The binder covered a patch on a four-helix bundle protein from Bacteroidota, made up of parts of two helices and the loops adjoining them. The surface mixed hydrophobic side chains with charged ones, mostly acidic.

Target sequence: MQNFKELHIWQESMELVKEIYIITSAYPEAEKFGLVQQMRRAAVSIPSNIAEGAGRNSLLEFKRFLTISISSSNELETQLGISEMMDFIEEDVSKELQHKINILRKRVYSFIKAIDHSTNTISKT

Starting nanobody (VHH): QVQLQESGGGLVQAGGSLRLSCTVSGRTPGSDALGWFRQAAGKGREFVAAMYVGSDLSYHTDSVKGRFTISKDSAKNTMYLQMNSLKPEDTAVYYCAHRGRYTGRLSRADGYNWGQGTQVTVSS

Folding the sequences together gives this model.
């Protein structure tokens, strides 16, 4: 994939970043350099690694960066759970964002599977 | 600084529908919240629903979930509360509310500024 901006996984992860910035702007000032900073970093890492991987000349390198994006999504989901426990956001808000992360993660896994099928098929021929 | 003007209240029969509007003047960054509170005669202010200005993320109190829907039209700087399947216990003055950058959940009353209110009366 040469143009990362056309990837649905990139587009959806960019929208997720926007929503994380929106909700974390309402967090307590004491969290500015704590949970807020951590959540924004984890959220930004998702589309950043998709774009980095798409710029590589190797499908194996692309897969490696997509795996980093998945790891960042797990970190962000954990931080949403913490946000809910601390009453920074409602359970309904947290659940909606976790649902979006789950959908995004499934699409990234499907993309990785497509890469695996492509490389595996080439090897067997 | 942010000015709020409610409209759309009135008298409606039980089971009916009504749409409240709130025109919002002034700067509202995406992280601000817009919402609705209500106050029945002899009772305190009750949270109804709210949403973030820059997102469709929203929260509705349990007693209105499935019946009321908060929404916005950013082009018109207008927020709506669609109220369906109205019950006599929904009778109240409904207040449009705005919260700037403030800590906490959408449903926290602290930090909301609210308008003059519009009466909704649901007859049996």
């Amino acid at each position: 994939m040469q143009n990362f901006k056309e990837l649905h996984i990139w587009q959806e992860s960019m929208e997720l970043v926007k929503e994380i910035y929106i909700i974390t702007s309402a967090y307590p000032e004491a969290e500015k350099f704590g949970l807020v900073q951590q959540m924004r970093r984890a959220a930004v890492s998702i589309p950043s690694n998709i774009a980095e991987g798409a710029g590589r000349n190797s499908l194996l390198e692309f897969k490696r960066f997509l795996t980093i994006s998945i790891s960042s999504s797990n970190e962000l989901e954990t931080q949403l759970g913490i946000s809910e426990m601390m009453d920074f956001i409602e359970e309904d808000v947290s659940k909606e964002l976790q649902h979006k992360i789950n959908i995004l993660r499934k699409r990234v896994y499907s993309f990785i599977k497509a890469i695996d099928h492509s490389t595996n098929t080439i090897s067997k021929t | 600084q942010v000015q709020l003007q409610e409209s759309g209240g009135g008298l409606v029969q039980a089971g009916g529908s009504l749409r409240l509007s709130c025109t919002v003047s002034g700067r509202t960054p995406g992280s601000d919240a817009l919402g609705w509170f209500r106050q029945a005669a002899g009772k305190g202010r009750e949270f109804v629903a709210a949403m973030y200005v820059g997102s469709d993320l929203s929260y509705h109190t349990d007693s209105v979930k499935g019946r009321f829907t908060i929404s916005k039209d950013s082009a018109k700087n207008t927020m709506y509360l669609q109220m369906n399947s109205l019950k006599p216990e929904d009778t109240a003055v409904y207040y449009c509310a705005h919260r700037g950058r403030y800590t906490g959940r959408l449903s926290r009353a602290d930090g909301y500024n609210w308008g003059q209110g519009t009466q909704v009366t649901v007859s049996s």

Residues are numbered sequentially along each chain, not by an antibody scheme. The structures and all effects on binding came from prediction, so they are presumably sensible estimates but were never measured.

At the start, the binder's CDR1 and CDR2 lay against the target helix carrying K18, I22 and I23. CDR2 also reached the helix carrying V93 and L97, while framework K65 formed a salt bridge with target D92. CDR3 bound target A26 and the loop from D87 to E90. Each variant was compared with its parent, the best design up to that point. Replacements always refer to the binder.

The first variant carried G104→M in CDR3, where the glycine made a backbone-to-backbone hydrogen bond with target A26. Predicted binding was about the same, and the parent stayed. Methionine kept the bond and added contacts with target P28 and F88, which brought no evident benefit.

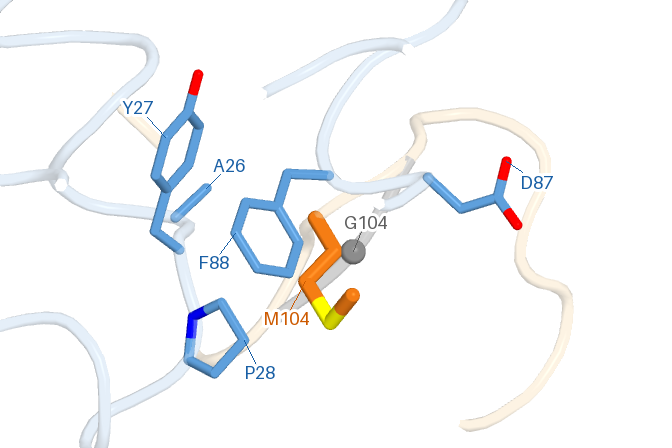
G104→M near target A26, P28 and F88, with the old side chain gray, the new one orange and target residues blue. These views use one predicted model apiece and draw its polar contacts as dashes; the text follows the consensus of the predictions, so the two can differ.

L57→F changed a CDR2 leucine that rested against target E19, V93, E96 and L97. This was expected to hurt badly and was dropped. The variant could not be placed reliably on the target, perhaps because a rigid ring was too bulky for this spot between the helices.

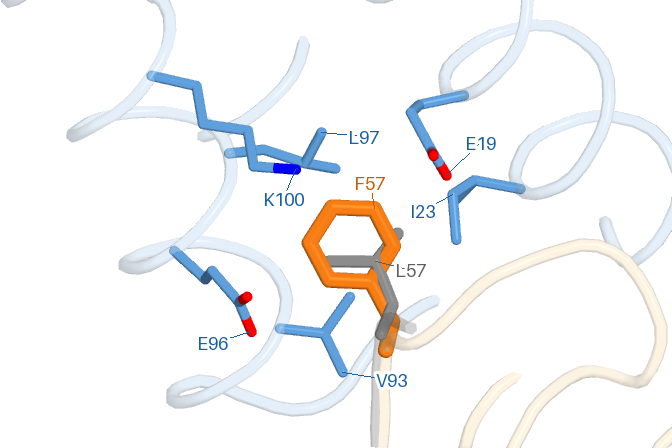
L57→F with target E19, I23, V93, E96 and L97.

Y52→F removed the hydroxyl from a CDR2 tyrosine lying on target I22 and I23. The variant was level with the parent by the score and was not adopted. Phenylalanine covered the same isoleucines, suggesting that the hydroxyl was dispensable.

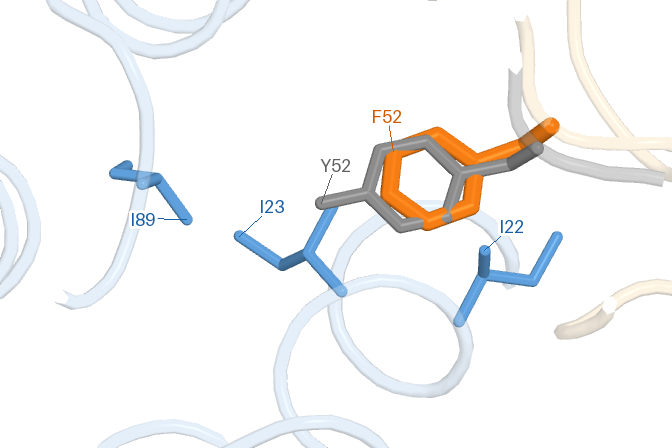
Y52→F beside target I22, I23 and I89.

G104→I, R105→G and S107→P came together in CDR3. G104 had bonded to target A26, R105 had lain along D87, I89 and E90 with a salt bridge to D87, and S107 had hydrogen-bonded to E90. The result was a far poorer predicted binder, with no dependable binding mode, and was discarded. Glycine cannot form the salt bridge and proline lacks both a hydroxyl and a backbone NH, but the causes could not be separated.

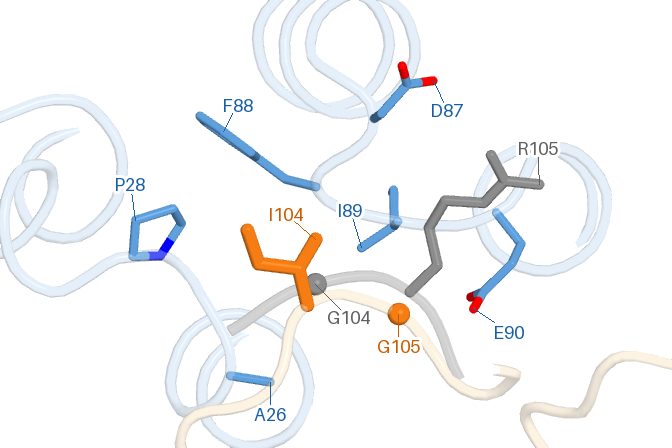
R105→G and G104→I near target A26, D87, I89 and E90.

Another variant paired Y52→L, at the contact with target I22 and I23, with S107→E, at the hydrogen bonds to E90. The pair was predicted to impair binding severely and was rejected. Its position on the target was uncertain. The new glutamate may have repelled E90, or leucine may have covered the isoleucines less well than a ring.

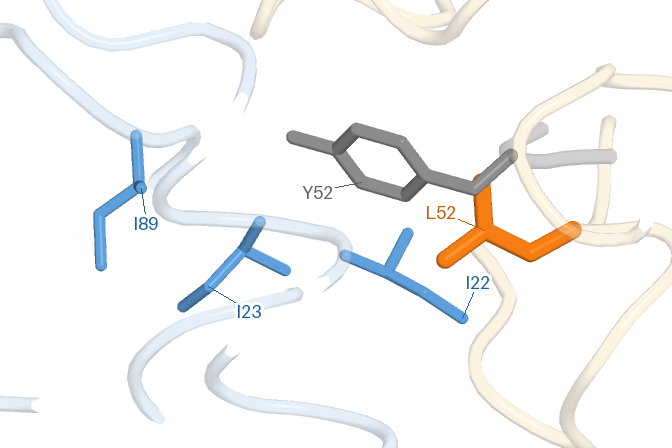
Y52→L with target I22, I23 and I89.

S31→D and L57→D put acids at a CDR1 contact with target I22 and at the leucine between the helices. Far inferior by the score, the variant had no trustworthy placement and was set aside. An aspartate among hydrophobic V93 and L97 and acidic E19 and E96 was a plausible cause, though it was not tested alone.

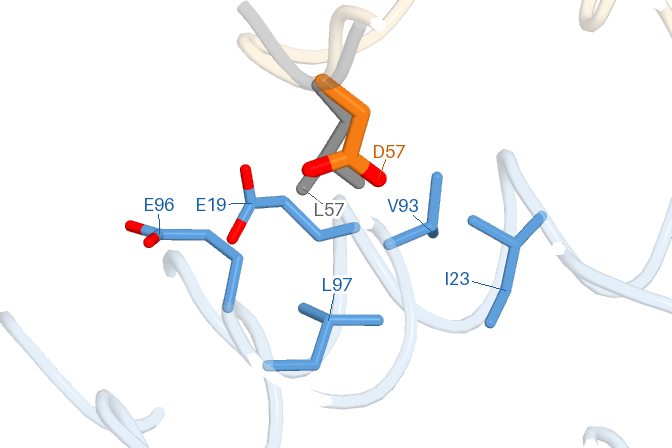
L57→D, overlaid on the earlier design's pose, with target E19, V93, E96 and L97.

S31→E was combined with R101→N and L106→Y in CDR3. S31 had touched target I22, R101 had only grazed S25, and the backbone of L106 had hydrogen-bonded to E90. These replacements were expected to hurt greatly and were not kept. The model found no convincing complex, leaving it unclear whether altered charge or added bulk was responsible.

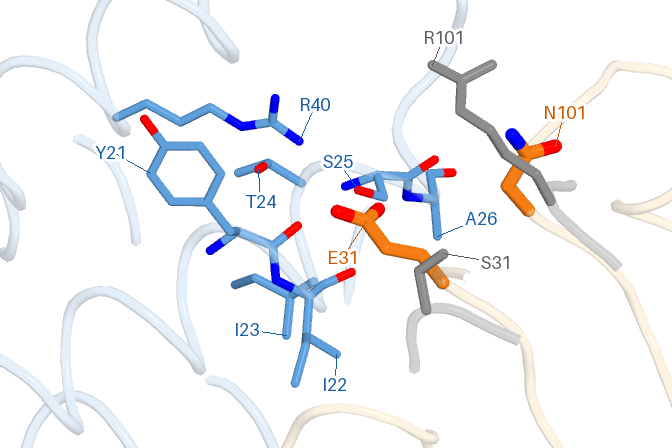
S31→E and R101→N, overlaid on the earlier design's pose, near target I22, S25 and A26.

R105→K exchanged one basic residue for another at the contact with target D87, I89 and E90. This was a better predicted binder and became the parent. Lysine retained all those partners, including the salt bridge to D87. Positive charge suits this acidic loop, but the contacts did not explain the preference for lysine.

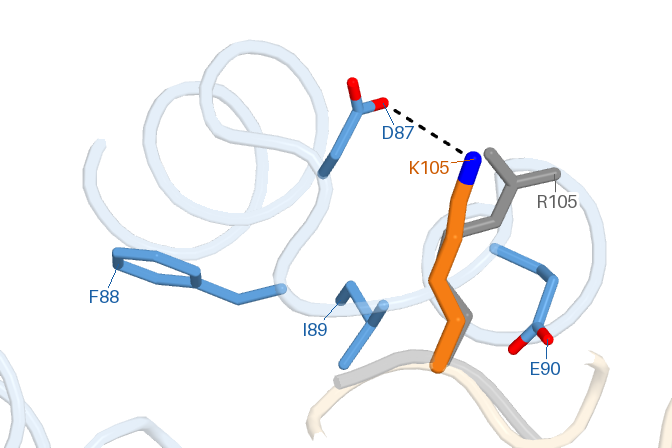
R105→K against target D87, F88, I89 and E90.

Y52→S shortened the residue covering target I22 and I23, and R101→N changed one that had no persistent contact in this parent. The variant was much inferior by the score and was abandoned. No reliable pose emerged. Uncovering the isoleucines seemed the likelier cause, although R101→N had also appeared in an earlier heavy loss.

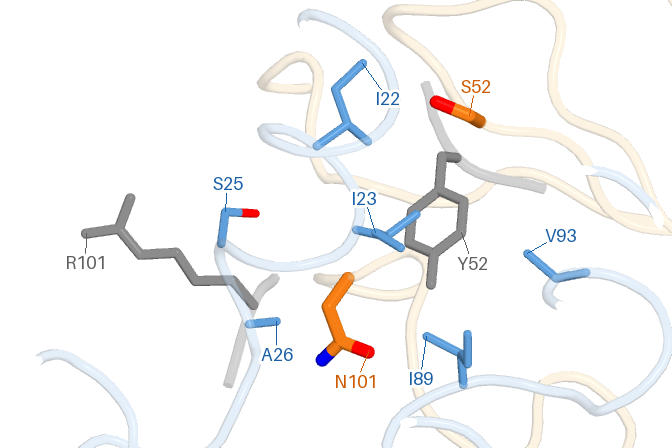
Y52→S and R101→N with target I22, I23, S25 and A26.

L57→Q and K105→Y altered the leucine against target V93 and L97 and the lysine paired with D87. Together they were predicted to impair binding sharply, so the parent stood. The docking was uncertain, and either a polar amide at the hydrophobic contact or the missing positive charge could have accounted for it.

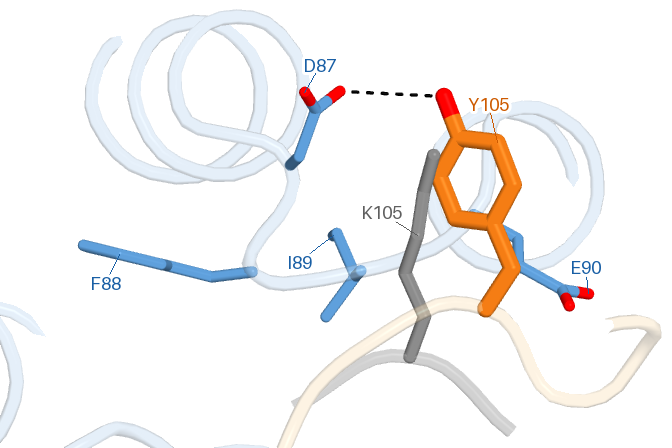
K105→Y beside target D87, I89 and E90.

G30→D in CDR1 accompanied Y102→E in CDR3, where the old residues had only brushed target I22 and A26, respectively. The pair was expected to help, and both were carried forward. D30 formed a salt bridge with target K18 and sat against I22, whereas E102 made no lasting contact. The new charge pair was the likely source of the gain, though it was not isolated.

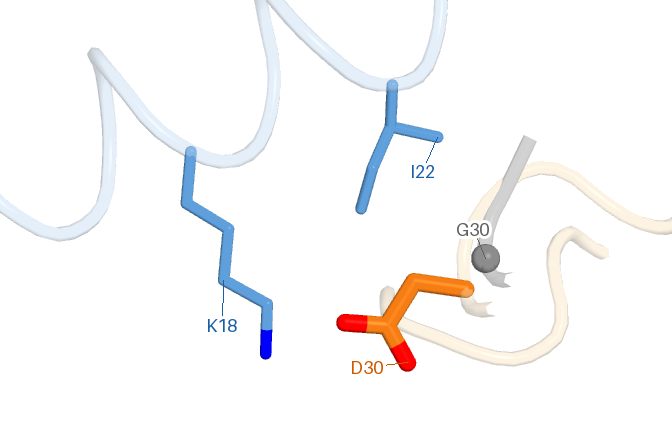
G30→D with target K18 and I22.

S31→R was joined by S55→G and S58→R in CDR2. In this parent, S31 lightly touched target I22 and S25, S55 hydrogen-bonded to E19, and S58 skimmed D92 and V93. The variant was a poorer predicted binder and was dropped. R31 settled against S25, while G55 had only faint contact with E19 and I22, and R58 with V93. Losing the bond to E19 with little in exchange may have contributed.

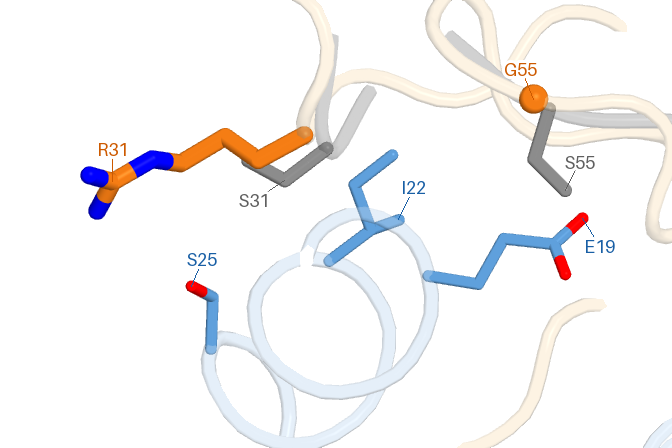
S31→R and S55→G near target E19, I22 and S25.

T103→Y enlarged a CDR3 residue resting on target A26. It was expected to make little difference and was not retained. The tyrosine only grazed A26, so its ring apparently found no useful surface.

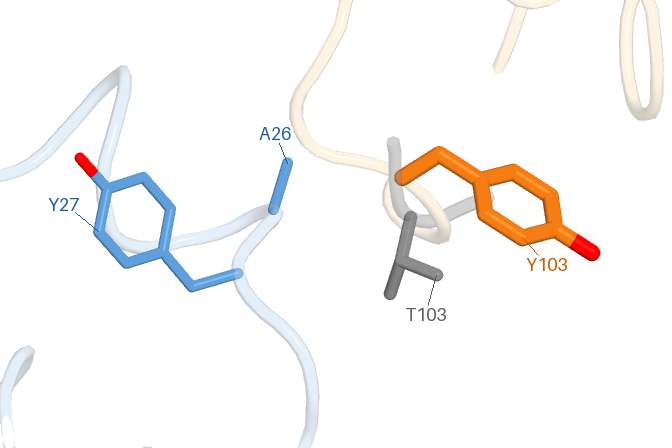
T103→Y beside target A26 and Y27.

T28→I changed a CDR1 residue with no regular target contact, and S58→A changed one that lightly touched D92 and V93. Predicted binding held steady, as did the parent. The contacts were unchanged, consistent with both positions being peripheral.

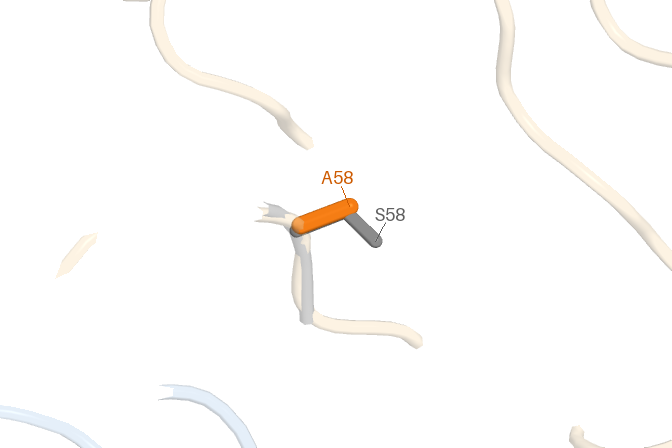
S58→A, with no target residue close enough to be drawn.

R101→P and E102→G replaced two CDR3 residues, neither of which touched the target consistently. The variant matched the parent by the score and was not taken up. P101 brushed target S25, and G102 brushed S25 and A26, probably too lightly to matter.

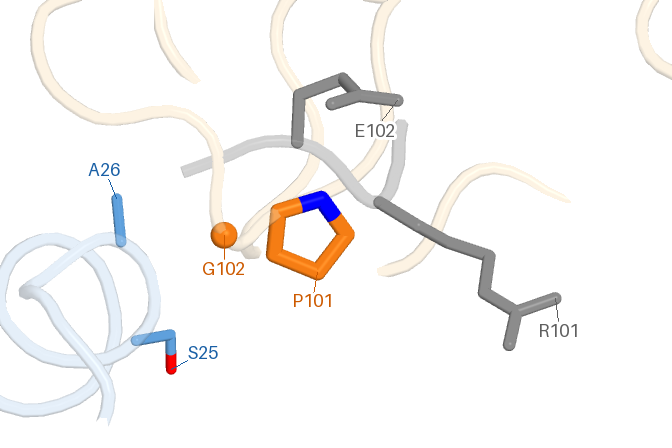
E102→G and R101→P near target S25 and A26.

L57→F was then tested with Y59→K and L106→N. L57 had lain between the helices, Y59 of CDR2 against target E90 and D92, and L106 had bonded to E90 through its backbone. This much poorer predicted binder lacked a credible pose and was rejected. Since L57→F alone had caused a large loss, little could be learned about the other two.

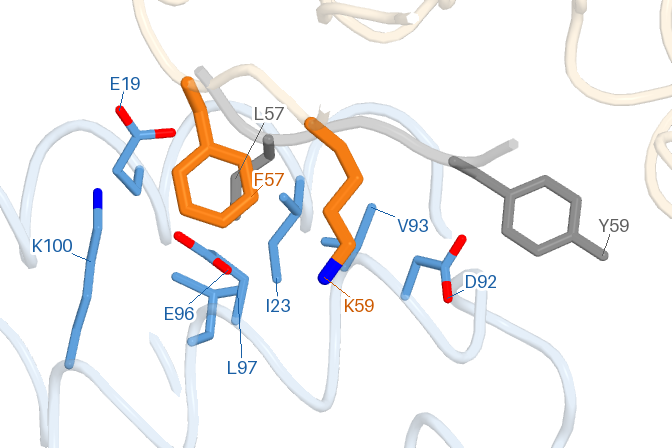
L57→F and Y59→K with target E19, D92, V93, E96 and L97.

S31→H changed the serine that skimmed target I22 and S25. It was predicted to leave binding essentially unaltered, and the parent remained. Histidine leaned on S25, suggesting room for a larger residue but little reward.

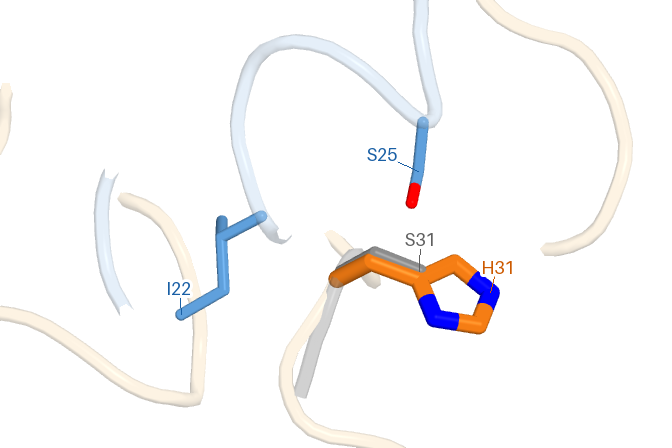
S31→H beside target I22 and S25.

S55→T, at the hydrogen bond to target E19, came with E102→G and R108→N, at CDR3 positions without stable contacts. The set was predicted to improve binding and was adopted. T55 nestled against E19 and I22 in place of the hydrogen bond, G102 grazed A26, and N108 still had no regular partner. Threonine's added methyl may have extended the cover over I22, but no variant separated it from the other replacements.

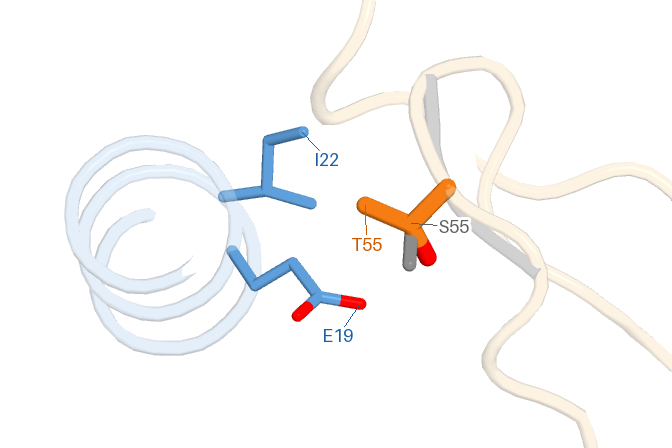
S55→T with target E19 and I22.

That variant was the best overall and a far better predicted binder than the start, with a confidently modelled interface. Its net replacements were G30→D, S55→T, Y102→G, R105→K and R108→N.

Final sequence: QVQLQESGGGLVQAGGSLRLSCTVSGRTPDSDALGWFRQAAGKGREFVAAMYVGTDLSYHTDSVKGRFTISKDSAKNTMYLQMNSLKPEDTAVYYCAHRGRGTGKLSNADGYNWGQGTQVTVSS

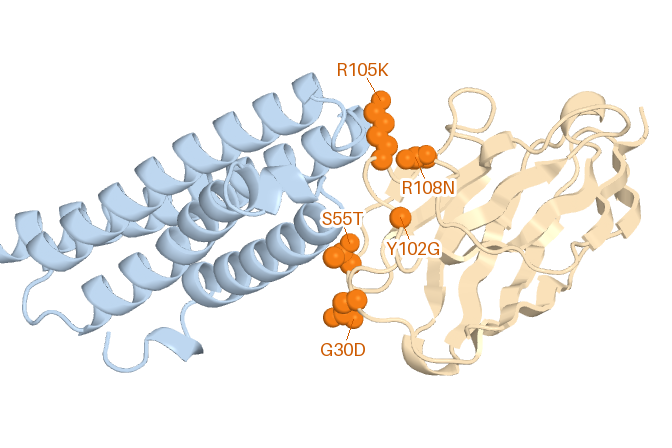
The whole final complex, with the target pale blue, the binder pale orange and side chains that differ from the start as orange spheres.

The predictions favored close, modestly sized packing on this target's helices, flanked by complementary charges. At the centre, that meant an aromatic ring at binder position 52 over target I22 and I23, leucine at 57 against E19, E96 and L97, and probably threonine at 55. Around these, the best design paired D30 with target K18, K65 with D92, and K105 with D87, where lysine was preferred to arginine. Y59 lay against target E90 and D92, and backbone hydrogen bonds tied G54 to K18, G104 to A26, and L106 and S107 to E90.

Larger residues at binder positions 31, 103 and 104 offered no predicted gain when tested alone. The clearest thing to avoid was phenylalanine at 57. On the weaker evidence of combined replacements, the predictions also disfavored polar residues at 57, non-aromatic ones at 52, acids at 31, loss of the positive charge at 105, and proline or glutamate at 107.